# Side-chain swaps in a minibinder against an SRPBCC family protein

The target was an SRPBCC family protein from Nocardiopsaceae.

Target sequence: MPTSNPITVEVESRIEAAPERVWELASDITVPARFSGELQRVEWNDGATQPHVGARFTGHNSNPRIGEWSTTSEVVEVAAPHSFVWQVLGPEEPVATWRFDLVPESLETTLLRHRVRTGPGHTPLDEFIANNPEKKDKALRAREEALRTNMRATVDGIREVCEGEAPFRR

Starting binder sequence: SDDDENEEKQERKLKQLKKAIKRLKKLSKELGFELYLNLMPKEGDMQLWVKLPDSISEEDRKEIKEIMNKIIQLFYEVFVLPN

The predicted pose of the binder on its target:
């Protein structure tokens, strides 16, 4: 019997930029790689060039201790400039649903929300917990803390780009 | 010291993890099954699944599941819940 251990994390940032500007960054699947030490590149699959429902994209990651790996996701909602939702694919069911939501507060101020909910697909974390039930709370807390840290870095990074016009580095 | 012993233990676990991954990938090629493996150490998470054809023997199926469980255990011990 598979046991589900869903985690939900949400972060937000108030950004002094118009919703359309924030949308350009939040809907750009390459932007998170700018703030990650592991995610090296992200590309659309199968000829897609812009987000649309059903489009898939692949993130390519590298870590000196582990090597290289990839993830595949599918876009499930695009309502510009308000929401961008995607799911990380699993073998039978998605293993996570990610989203950005943009709430205009004025013409030049946007509240950017970023949320994840894990599951419903069965995951290695679920398997680990099933095999180590005494470590359940620690494992879930560790996963939640890692998610929150990475999500905070993403929304803060987007805010810094929108507010600071940081120059490009190649 | 205690820090040095932990580093050696963690390095041994990392070597075991890499060996188990290499073995699973080799079995995937030899037995012709689909393998999807993604380690996300900074996120404290991983993805691992296989799609085994019905023709896979019970002995091979058991070995594959044992290797998968070993990979999961070692990943969490090294990257998520180190002692």
């Amino acid at each position: 019997m598979p046991t589900s251990n869903p985690i939900t994390v949400e972060v937000e940032s108030r950004i002094e930029a118009a919703p359309e500007r924030v949308w350009e960054l939040a809907s750009d699947i390459t932007v998170p790689a700018r703030f990650s030490g592991e995610l090296q590149r992200v590309e659309w699959n199968d000829g897609a060039t812009q987000p649309h429902v059903g489009a898939r994209f692949t993130g390519h990651n590298s870590n000196p201790r582990i090597g290289e790996w990839s993830t595949t996701s599918e876009v499930v909602e695009v309502a510009a400039p308000h929401s961008f939702v995607w799911q990380v694919l699993g073998p039978e069911e998605p293993v996570a649903t990610w989203r950005f939501d943009l709430v205009p507060e004025s013409l030049e101020t946007t509240l950017l929300r970023h949320r994840v909910r894990t599951g419903p697909g069965h995951t290695p974390l679920d398997e680990f917990i099933a095999n180590n039930p005494e470590k359940k709370d620690k494992a879930l807390r560790a996963r939640e803390e890692a998610l929150r840290t990475n999500m905070r870095a993403t929304v803060d990074g987007i805010r810094e780009v929108c507010e600071g016009e940081a120059p490009f580095r190649r | 010291s205690d820090d040095d012993e932990n580093e050696e233990k963690q390095e041994r676990k990392l070597k075991q993890l890499k060996k188990a991954i290499k073995r699973l990938k080799k079995l995937s090629k030899e037995l012709g099954f689909e393998l999807y493996l993604n380690l996300m150490p900074k996120e404290g998470d991983m993805q691992l699944w296989v799609k085994l054809p019905d023709s896979i023997s019970e002995e091979d199926r058991k070995e594959i599941k044992e290797i998968m469980n070993k990979i999961i255990q070692l990943f969490y011990e090294v990257f998520v819940l180190p002692n």

All structures and changes in binding described here were computed predictions, not laboratory measurements.

## Leu39Met + Glu43Pro

The calculation favored Leu39Met + Glu43Pro over the starting design, and this mutant became the reference for further swaps. In the binder's first strand, methionine kept leucine's contact with target Ile66 but lost the backbone hydrogen bond to Trp69. In the following loop, Glu43 had made a backbone hydrogen bond to target Arg143, whereas proline rested against Ala146. Neither swap could be credited separately.

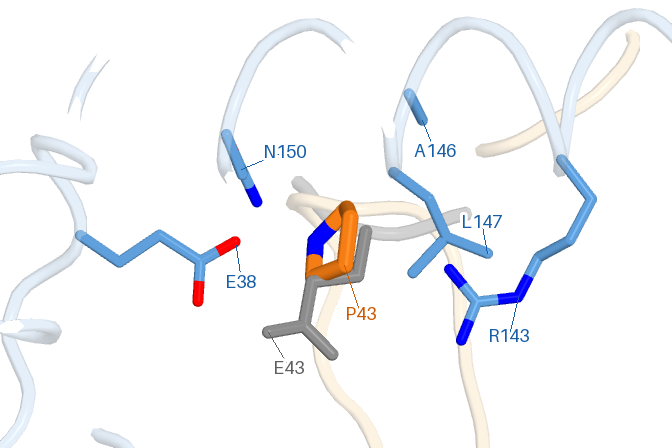
Glu43Pro is shown with the old side chain in gray, the new one in orange, and target Glu38, Arg143, Ala146, Leu147 and Asn150 in blue. The close-ups each come from a single predicted structure, whose polar contacts are dashed; the text goes by what most predictions agree on, which may be fewer bonds.

## Ile21Asp + Val78Tyr + Leu81Tyr

The mutant Ile21Asp + Val78Tyr + Leu81Tyr was strongly disfavored. In the reference, binder Leu81 lay against target Phe128, Lys135, Lys138 and Ala139. In the binder's helices, Val78 only grazed target Arg65 and Ile21 had no consistent partner. The mutant could not be placed reliably on the target, so its contacts were unknown. Crowding by tyrosine or a poorly accommodated charge may have contributed.

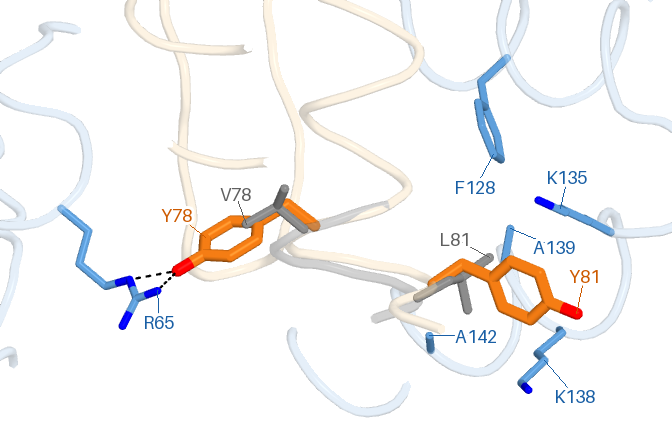
Leu81Tyr and Val78Tyr are shown with target Arg65, Phe128, Lys135, Lys138, Ala139 and Ala142.

## Met40Ser

Met40Ser was favored and joined the reference. Methionine, in the binder's first strand, had merely brushed target Thr71, while serine formed a hydrogen bond to target Glu38. Binder Pro41 also gained contact with that glutamate, and Pro43 with target Leu147. A small hydroxyl donor suits a carboxylate, and it probably helped the adjoining loop to settle.

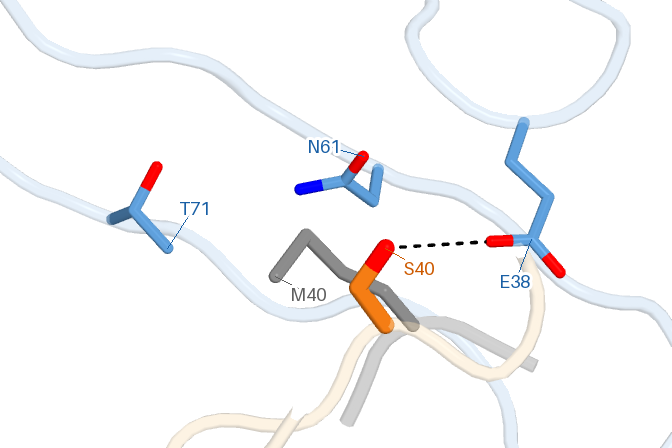
Met40Ser is shown with target Glu38, Asn61 and Thr71.

## Tyr36His

The calculation disfavored Tyr36His. The first-strand tyrosine had skimmed target Ser70, Thr71 and Thr72, but the smaller histidine held no lasting contact. Elsewhere, binder Lys42 lost its packing and backbone hydrogen bond with target Glu38, Lys18 replaced Leu14 against target Arg65, and Pro43 reached target Asn150. The cost may have come from this wider shift.

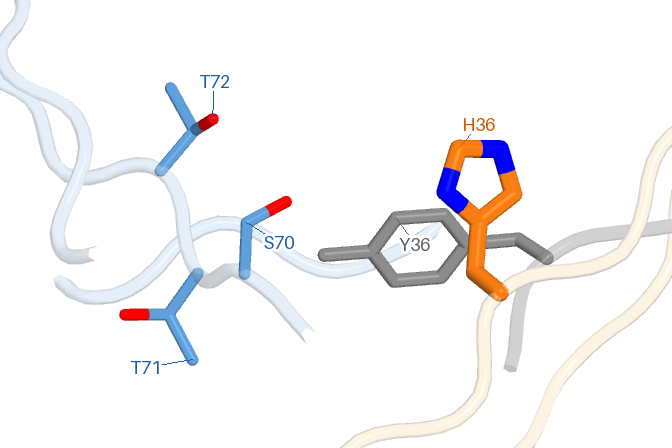
Tyr36His appears beside target Ser70, Thr71 and Thr72.

## Gly44Tyr

Gly44Tyr was disfavored, leaving the reference unchanged. Glycine, at the start of the binder's second strand, had made a backbone hydrogen bond to target Arg143. Tyrosine exchanged it for packing against Ala142, Arg143 and Ala146. Binder Lys18 gained contact with target Arg65, but Lys42 again parted from target Glu38. The added surface apparently did not repay the lost backbone bonds.

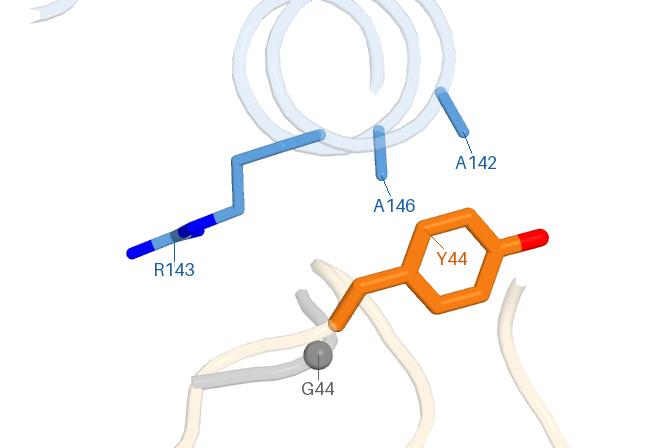
Gly44Tyr is drawn with target Ala142, Arg143 and Ala146.

## Gln10Glu + Gln73Tyr

Together, Gln10Glu + Gln73Tyr were disfavored by the calculation. In the binder's first helix, Glu10 turned a glancing contact with target Arg65 into a salt bridge. In the second, Tyr73 lay against target Phe128 and Asn132 but lacked glutamine's hydrogen bond to Asn132. Binder Glu77 also paired with target Lys135, and Pro43 met target Asn150. The lost hydrogen bond may have outweighed these gains, although the swaps were not separated.

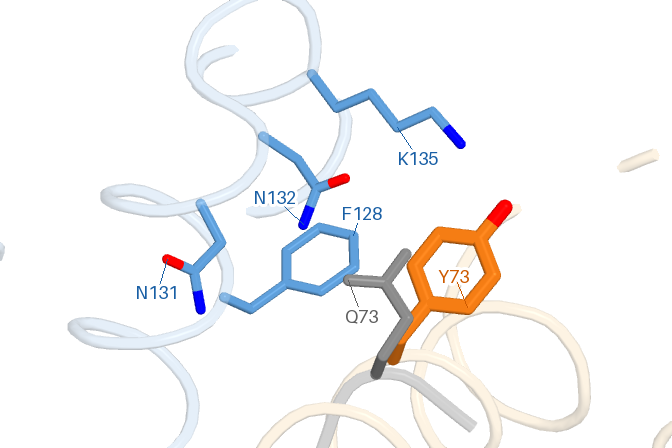
Gln73Tyr is shown with target Phe128, Asn131, Asn132 and Lys135.

## Gly44Ala

The calculation strongly disfavored Gly44Ala. Alanine lost glycine's backbone hydrogen bond to target Arg143 and scarcely reached Ala146. Binder Pro43 lost its own backbone bond to Arg143 while gaining contact with target Asn150, and binder Tyr76 left target Pro124. Glycine permits backbone angles that other residues resist, and this version of the loop may have needed that freedom.

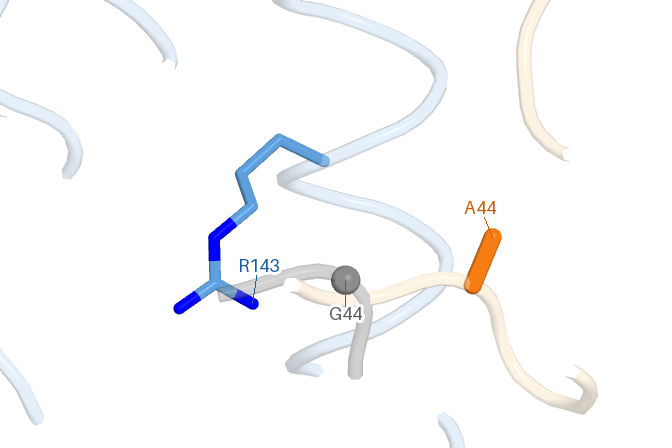
Gly44Ala appears beside target Arg143.

## Asn38Ala + Pro43Gln

Asn38Ala + Pro43Gln was strongly favored, and both swaps were carried forward. In the first strand, binder Asn38 had hydrogen-bonded to the backbone of target Ser70 and touched Thr71; alanine instead sat against Trp69. Binder Gln43 kept the backbone bond to target Arg143 and traded proline's contacts with Ala146 and Leu147 for packing and a hydrogen bond with Asn150. Binder Pro41 lost contact with target Glu38. A methyl against an aromatic ring and an amide against an amide are both reasonable matches, and either could have driven the gain.

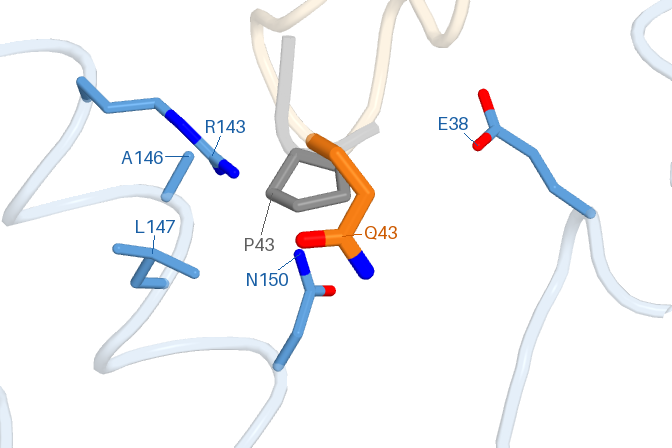
Pro43Gln is shown with target Glu38, Arg143, Ala146, Leu147 and Asn150.

## Tyr36His with Ala38 and Gln43 in place

On the new reference, Tyr36His was neither favored nor disfavored, and it was not kept. Tyrosine here had hydrogen-bonded to the backbone of target Ser70, which histidine only brushed. Binder Gln47 also lost contact with target Val95. Neither interaction seemed essential, and the swap's earlier cost evidently depended on the surrounding sequence.

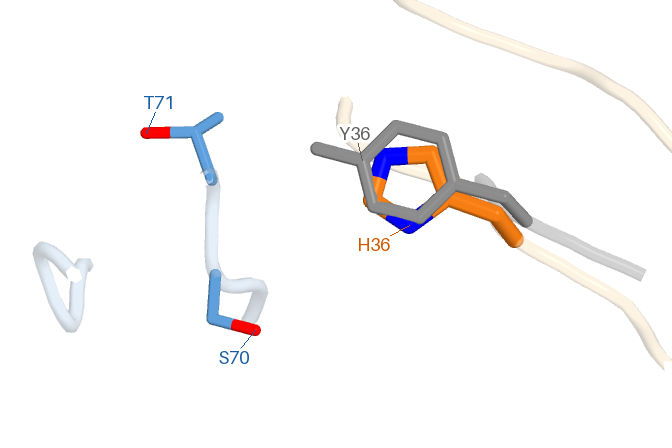
Tyr36His is drawn with target Ser70 and Thr71.

## Leu14Trp + Met39Trp + Trp49Asn

The combination Leu14Trp + Met39Trp + Trp49Asn was heavily disfavored. In the first helix, Trp14 pressed on target Arg65 and Ile66, which leucine had hardly reached. Binder Trp39 retained Ile66 and added packing and a backbone hydrogen bond with target Trp69, while second-strand Asn49 preserved the contact with target Pro91. However, binder Leu17 left target Ile66, Ser40 left target Trp69, and Lys18 lost its bond to the backbone of target Arg65. The new rings may have displaced useful neighbors.

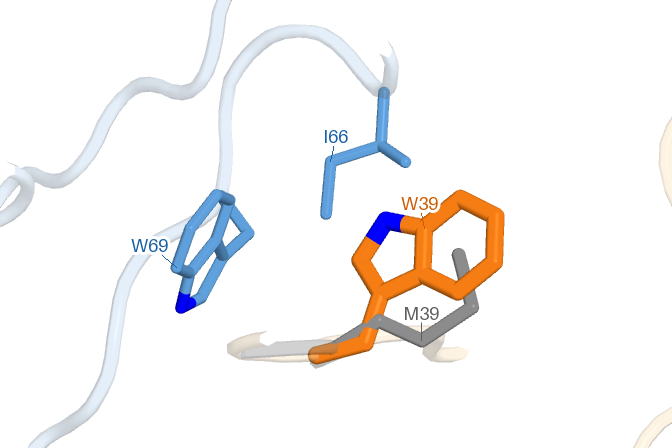
Met39Trp is shown with target Ile66 and Trp69.

## Lys42Ala + Gln43Asn

Lys42Ala + Gln43Asn was neutral in the calculation, so the reference stood. Like lysine, binder Ala42 touched target Glu38 and made backbone hydrogen bonds to it and to Asn150, suggesting that this loop position did not need a positive charge. The shorter Asn43 kept the hydrogen bonds to target Arg143 and Asn150, losing only the packing against the latter.

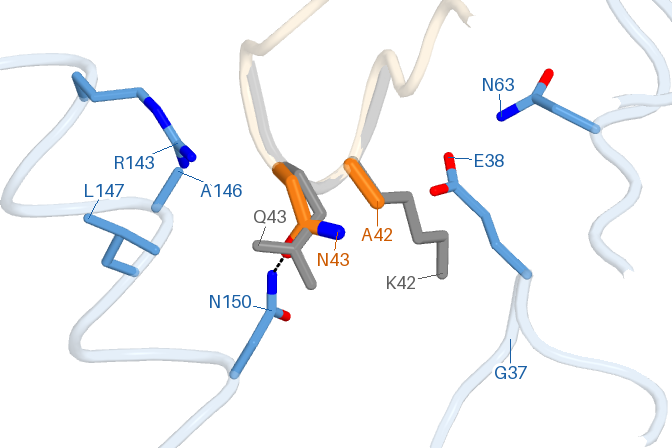
Lys42Ala and Gln43Asn appear among target residues including Glu38, Asn63, Arg143 and Asn150.

## Asp45Glu

Asp45Glu made no appreciable difference and was not adopted. Either acid, in the binder's second strand, lay against target Arg143 and formed a salt bridge with it, although the mutant lost the backbone bond from binder Lys42 to target Asn150. The flexible charge pair appeared to accommodate an extra methylene.

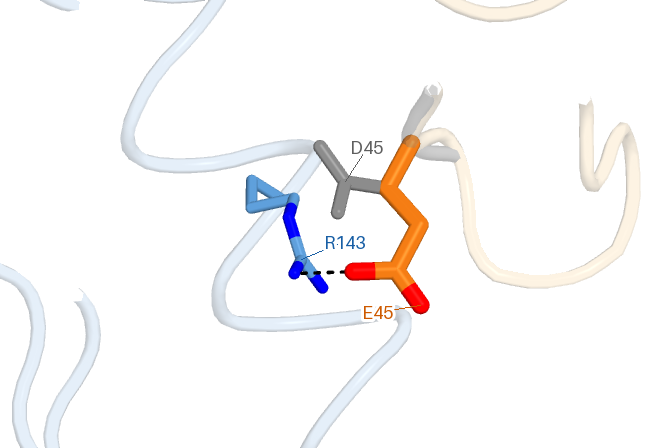
Asp45Glu is drawn with target Arg143.

## Ser40Asp + Asp45Trp + Leu81Trp

Ser40Asp + Asp45Trp + Leu81Trp was strongly disfavored by the calculation. Binder Asp40 put a negative charge beside target Glu38, where serine had offered a hydrogen bond. Trp45 still touched target Arg143 but could not form the salt bridge, and Trp81 kept leucine's partners except target Lys135. Binder Leu17, Lys42 and Tyr76 also lost links to target Ile66, Asn150 and Pro124, respectively. Poorer charge matching was a plausible cause, though no swap was isolated.

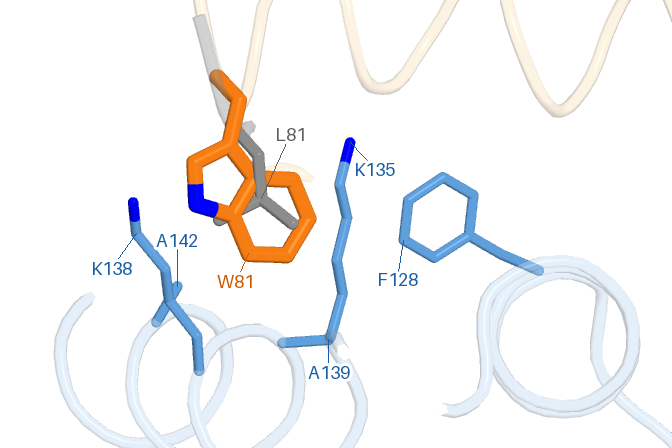
Leu81Trp is shown with target Phe128, Lys135, Lys138, Ala139 and Ala142.

## Gln43Ser + Leu48Lys

The mutant Gln43Ser + Leu48Lys came out about level with the reference and was set aside. Serine preserved the backbone bond to target Arg143 but gave up glutamine's interactions with Asn150. In the second strand, where leucine had grazed target Pro124, lysine leaned on it and formed a salt bridge with Glu127. The loss and gain may have canceled, or both may have been small.

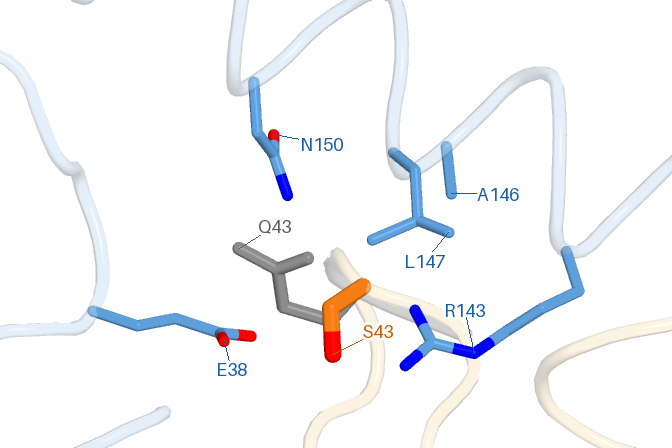
Gln43Ser appears with target Glu38, Arg143, Ala146, Leu147 and Asn150.

## Met39Trp + Gln73Lys

Met39Trp + Gln73Lys was disfavored by a wide margin. Tryptophan again kept target Ile66 and added packing and a backbone bond with Trp69, and again binder Leu17 and Ser40 lost those respective partners. Binder Lys73 lacked glutamine's hydrogen bond to target Asn132 and hardly met Phe128, while binder Gln43 no longer rested on target Asn150. The recurring losses suggested crowding by Trp39, but the swap at 73 could also have been responsible.

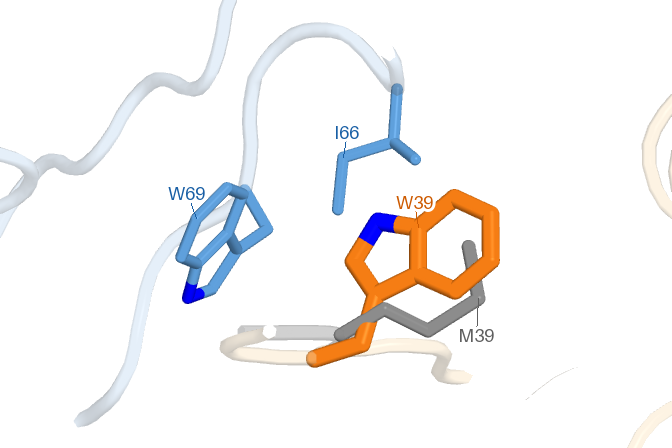
Met39Trp is drawn beside target Ile66 and Trp69.

## Glu11Lys

Glu11Lys left the prediction essentially unchanged and was not retained. Glutamate, in the binder's first helix, had made only a glancing contact with target Arg65, and lysine found no consistent partner. Binder Gln43 also lost its packing against target Asn150. The tolerance of a charge reversal suggested that this peripheral position contributed little.

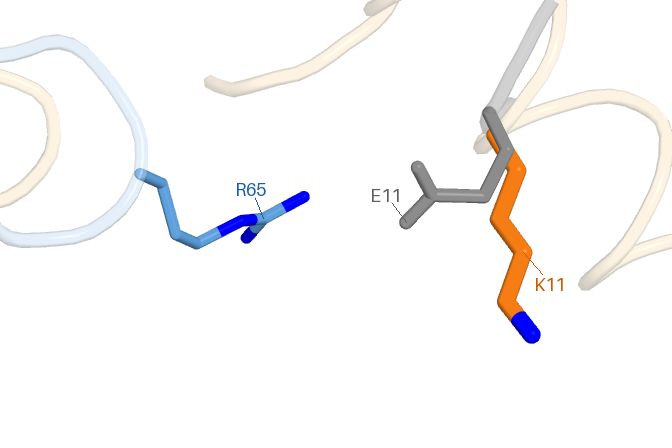
Glu11Lys is shown with target Arg65.

## Tyr36His + Lys42Ala + Gly44Ala

Tyr36His + Lys42Ala + Gly44Ala was favored and became the reference. His36 gave up the hydrogen bond to the backbone of target Ser70, and Ala42 retained lysine's interactions with target Glu38 and Asn150. Ala44 added target Ala142 to glycine's faint contacts with Arg143 and Ala146. Binder Gln43 gained a further hydrogen bond to Arg143, while Gln47 and Tyr76 lost contact with target Val95 and Pro124, respectively.

Unlike in the earlier Gly44Ala mutant, the glycine now had no backbone bond to lose and no longer followed a proline, which may explain why alanine was tolerated. The contacts did not establish which swap produced the gain.

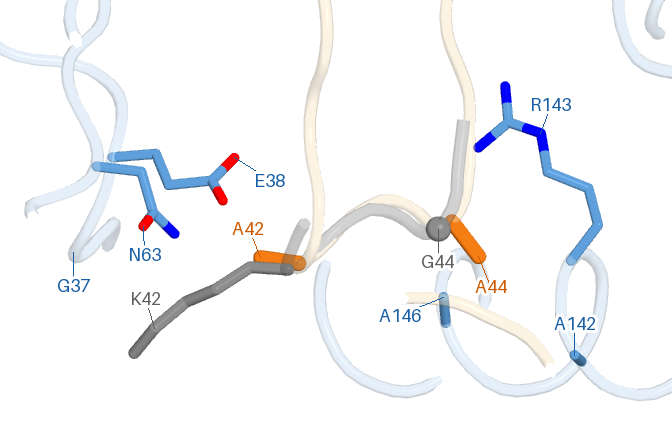
Lys42Ala and Gly44Ala are drawn with target Gly37, Glu38, Asn63, Ala142, Arg143 and Ala146.

## The final design

That last mutant was the best overall. It differed from the start by Tyr36His + Asn38Ala + Leu39Met + Met40Ser + Lys42Ala + Glu43Gln + Gly44Ala. The calculation strongly favored it over the starting design and predicted its interface with confidence.

Final binder sequence: SDDDENEEKQERKLKQLKKAIKRLKKLSKELGFELHLAMSPAQADMQLWVKLPDSISEEDRKEIKEIMNKIIQLFYEVFVLPN

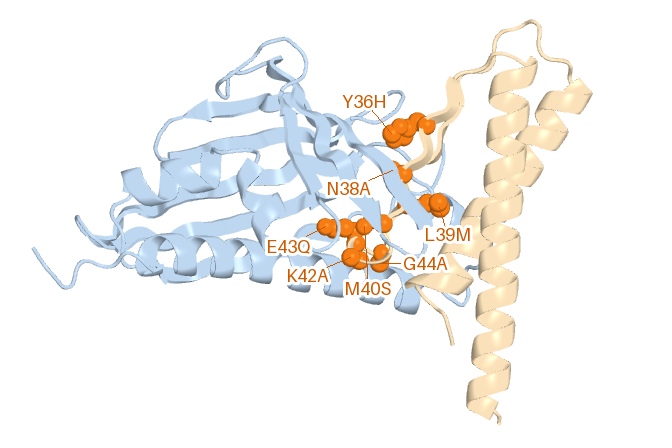
The whole final complex is shown with the target in pale blue, the binder in pale orange, and the side chains that differ from the start as orange spheres.

## What the predictions favored against this target

Every retained swap fell between binder positions 36 and 44. There the predictions favored designs with a small nonpolar residue at 38 against target Trp69, methionine at 39 against target Ile66, and a small hydrogen-bond donor at 40 for target Glu38. Only Met40Ser was favored as a lone swap. Position 42 appeared to work mainly through its backbone, and an amide suited 43, between target Arg143 and Asn150. Either acid at 45 supplied the salt bridge to target Arg143.

The rest of the modelled interface came from unchanged residues. Binder Ile72, Gln73, Tyr76 and Leu81 formed a largely hydrophobic patch around target Phe128, with Gln73 hydrogen-bonded to target Asn132. Binder Pro41 and Phe79 covered target Ile66, Lys18 bonded to the backbone of target Arg65, and Met46 and Trp49 lay on target Pro124 and Pro91, respectively.

The predictions disfavored mutants with tryptophan at 39, an aromatic residue at 81, a replacement for Gln73, or an acid at 40 with none at 45, though each of these came with other swaps. Added contact area was no assurance of a gain. At 36 and 44 the preference depended on the surrounding sequence: histidine and alanine were each disfavored in an earlier reference, yet both belonged to the most favored design.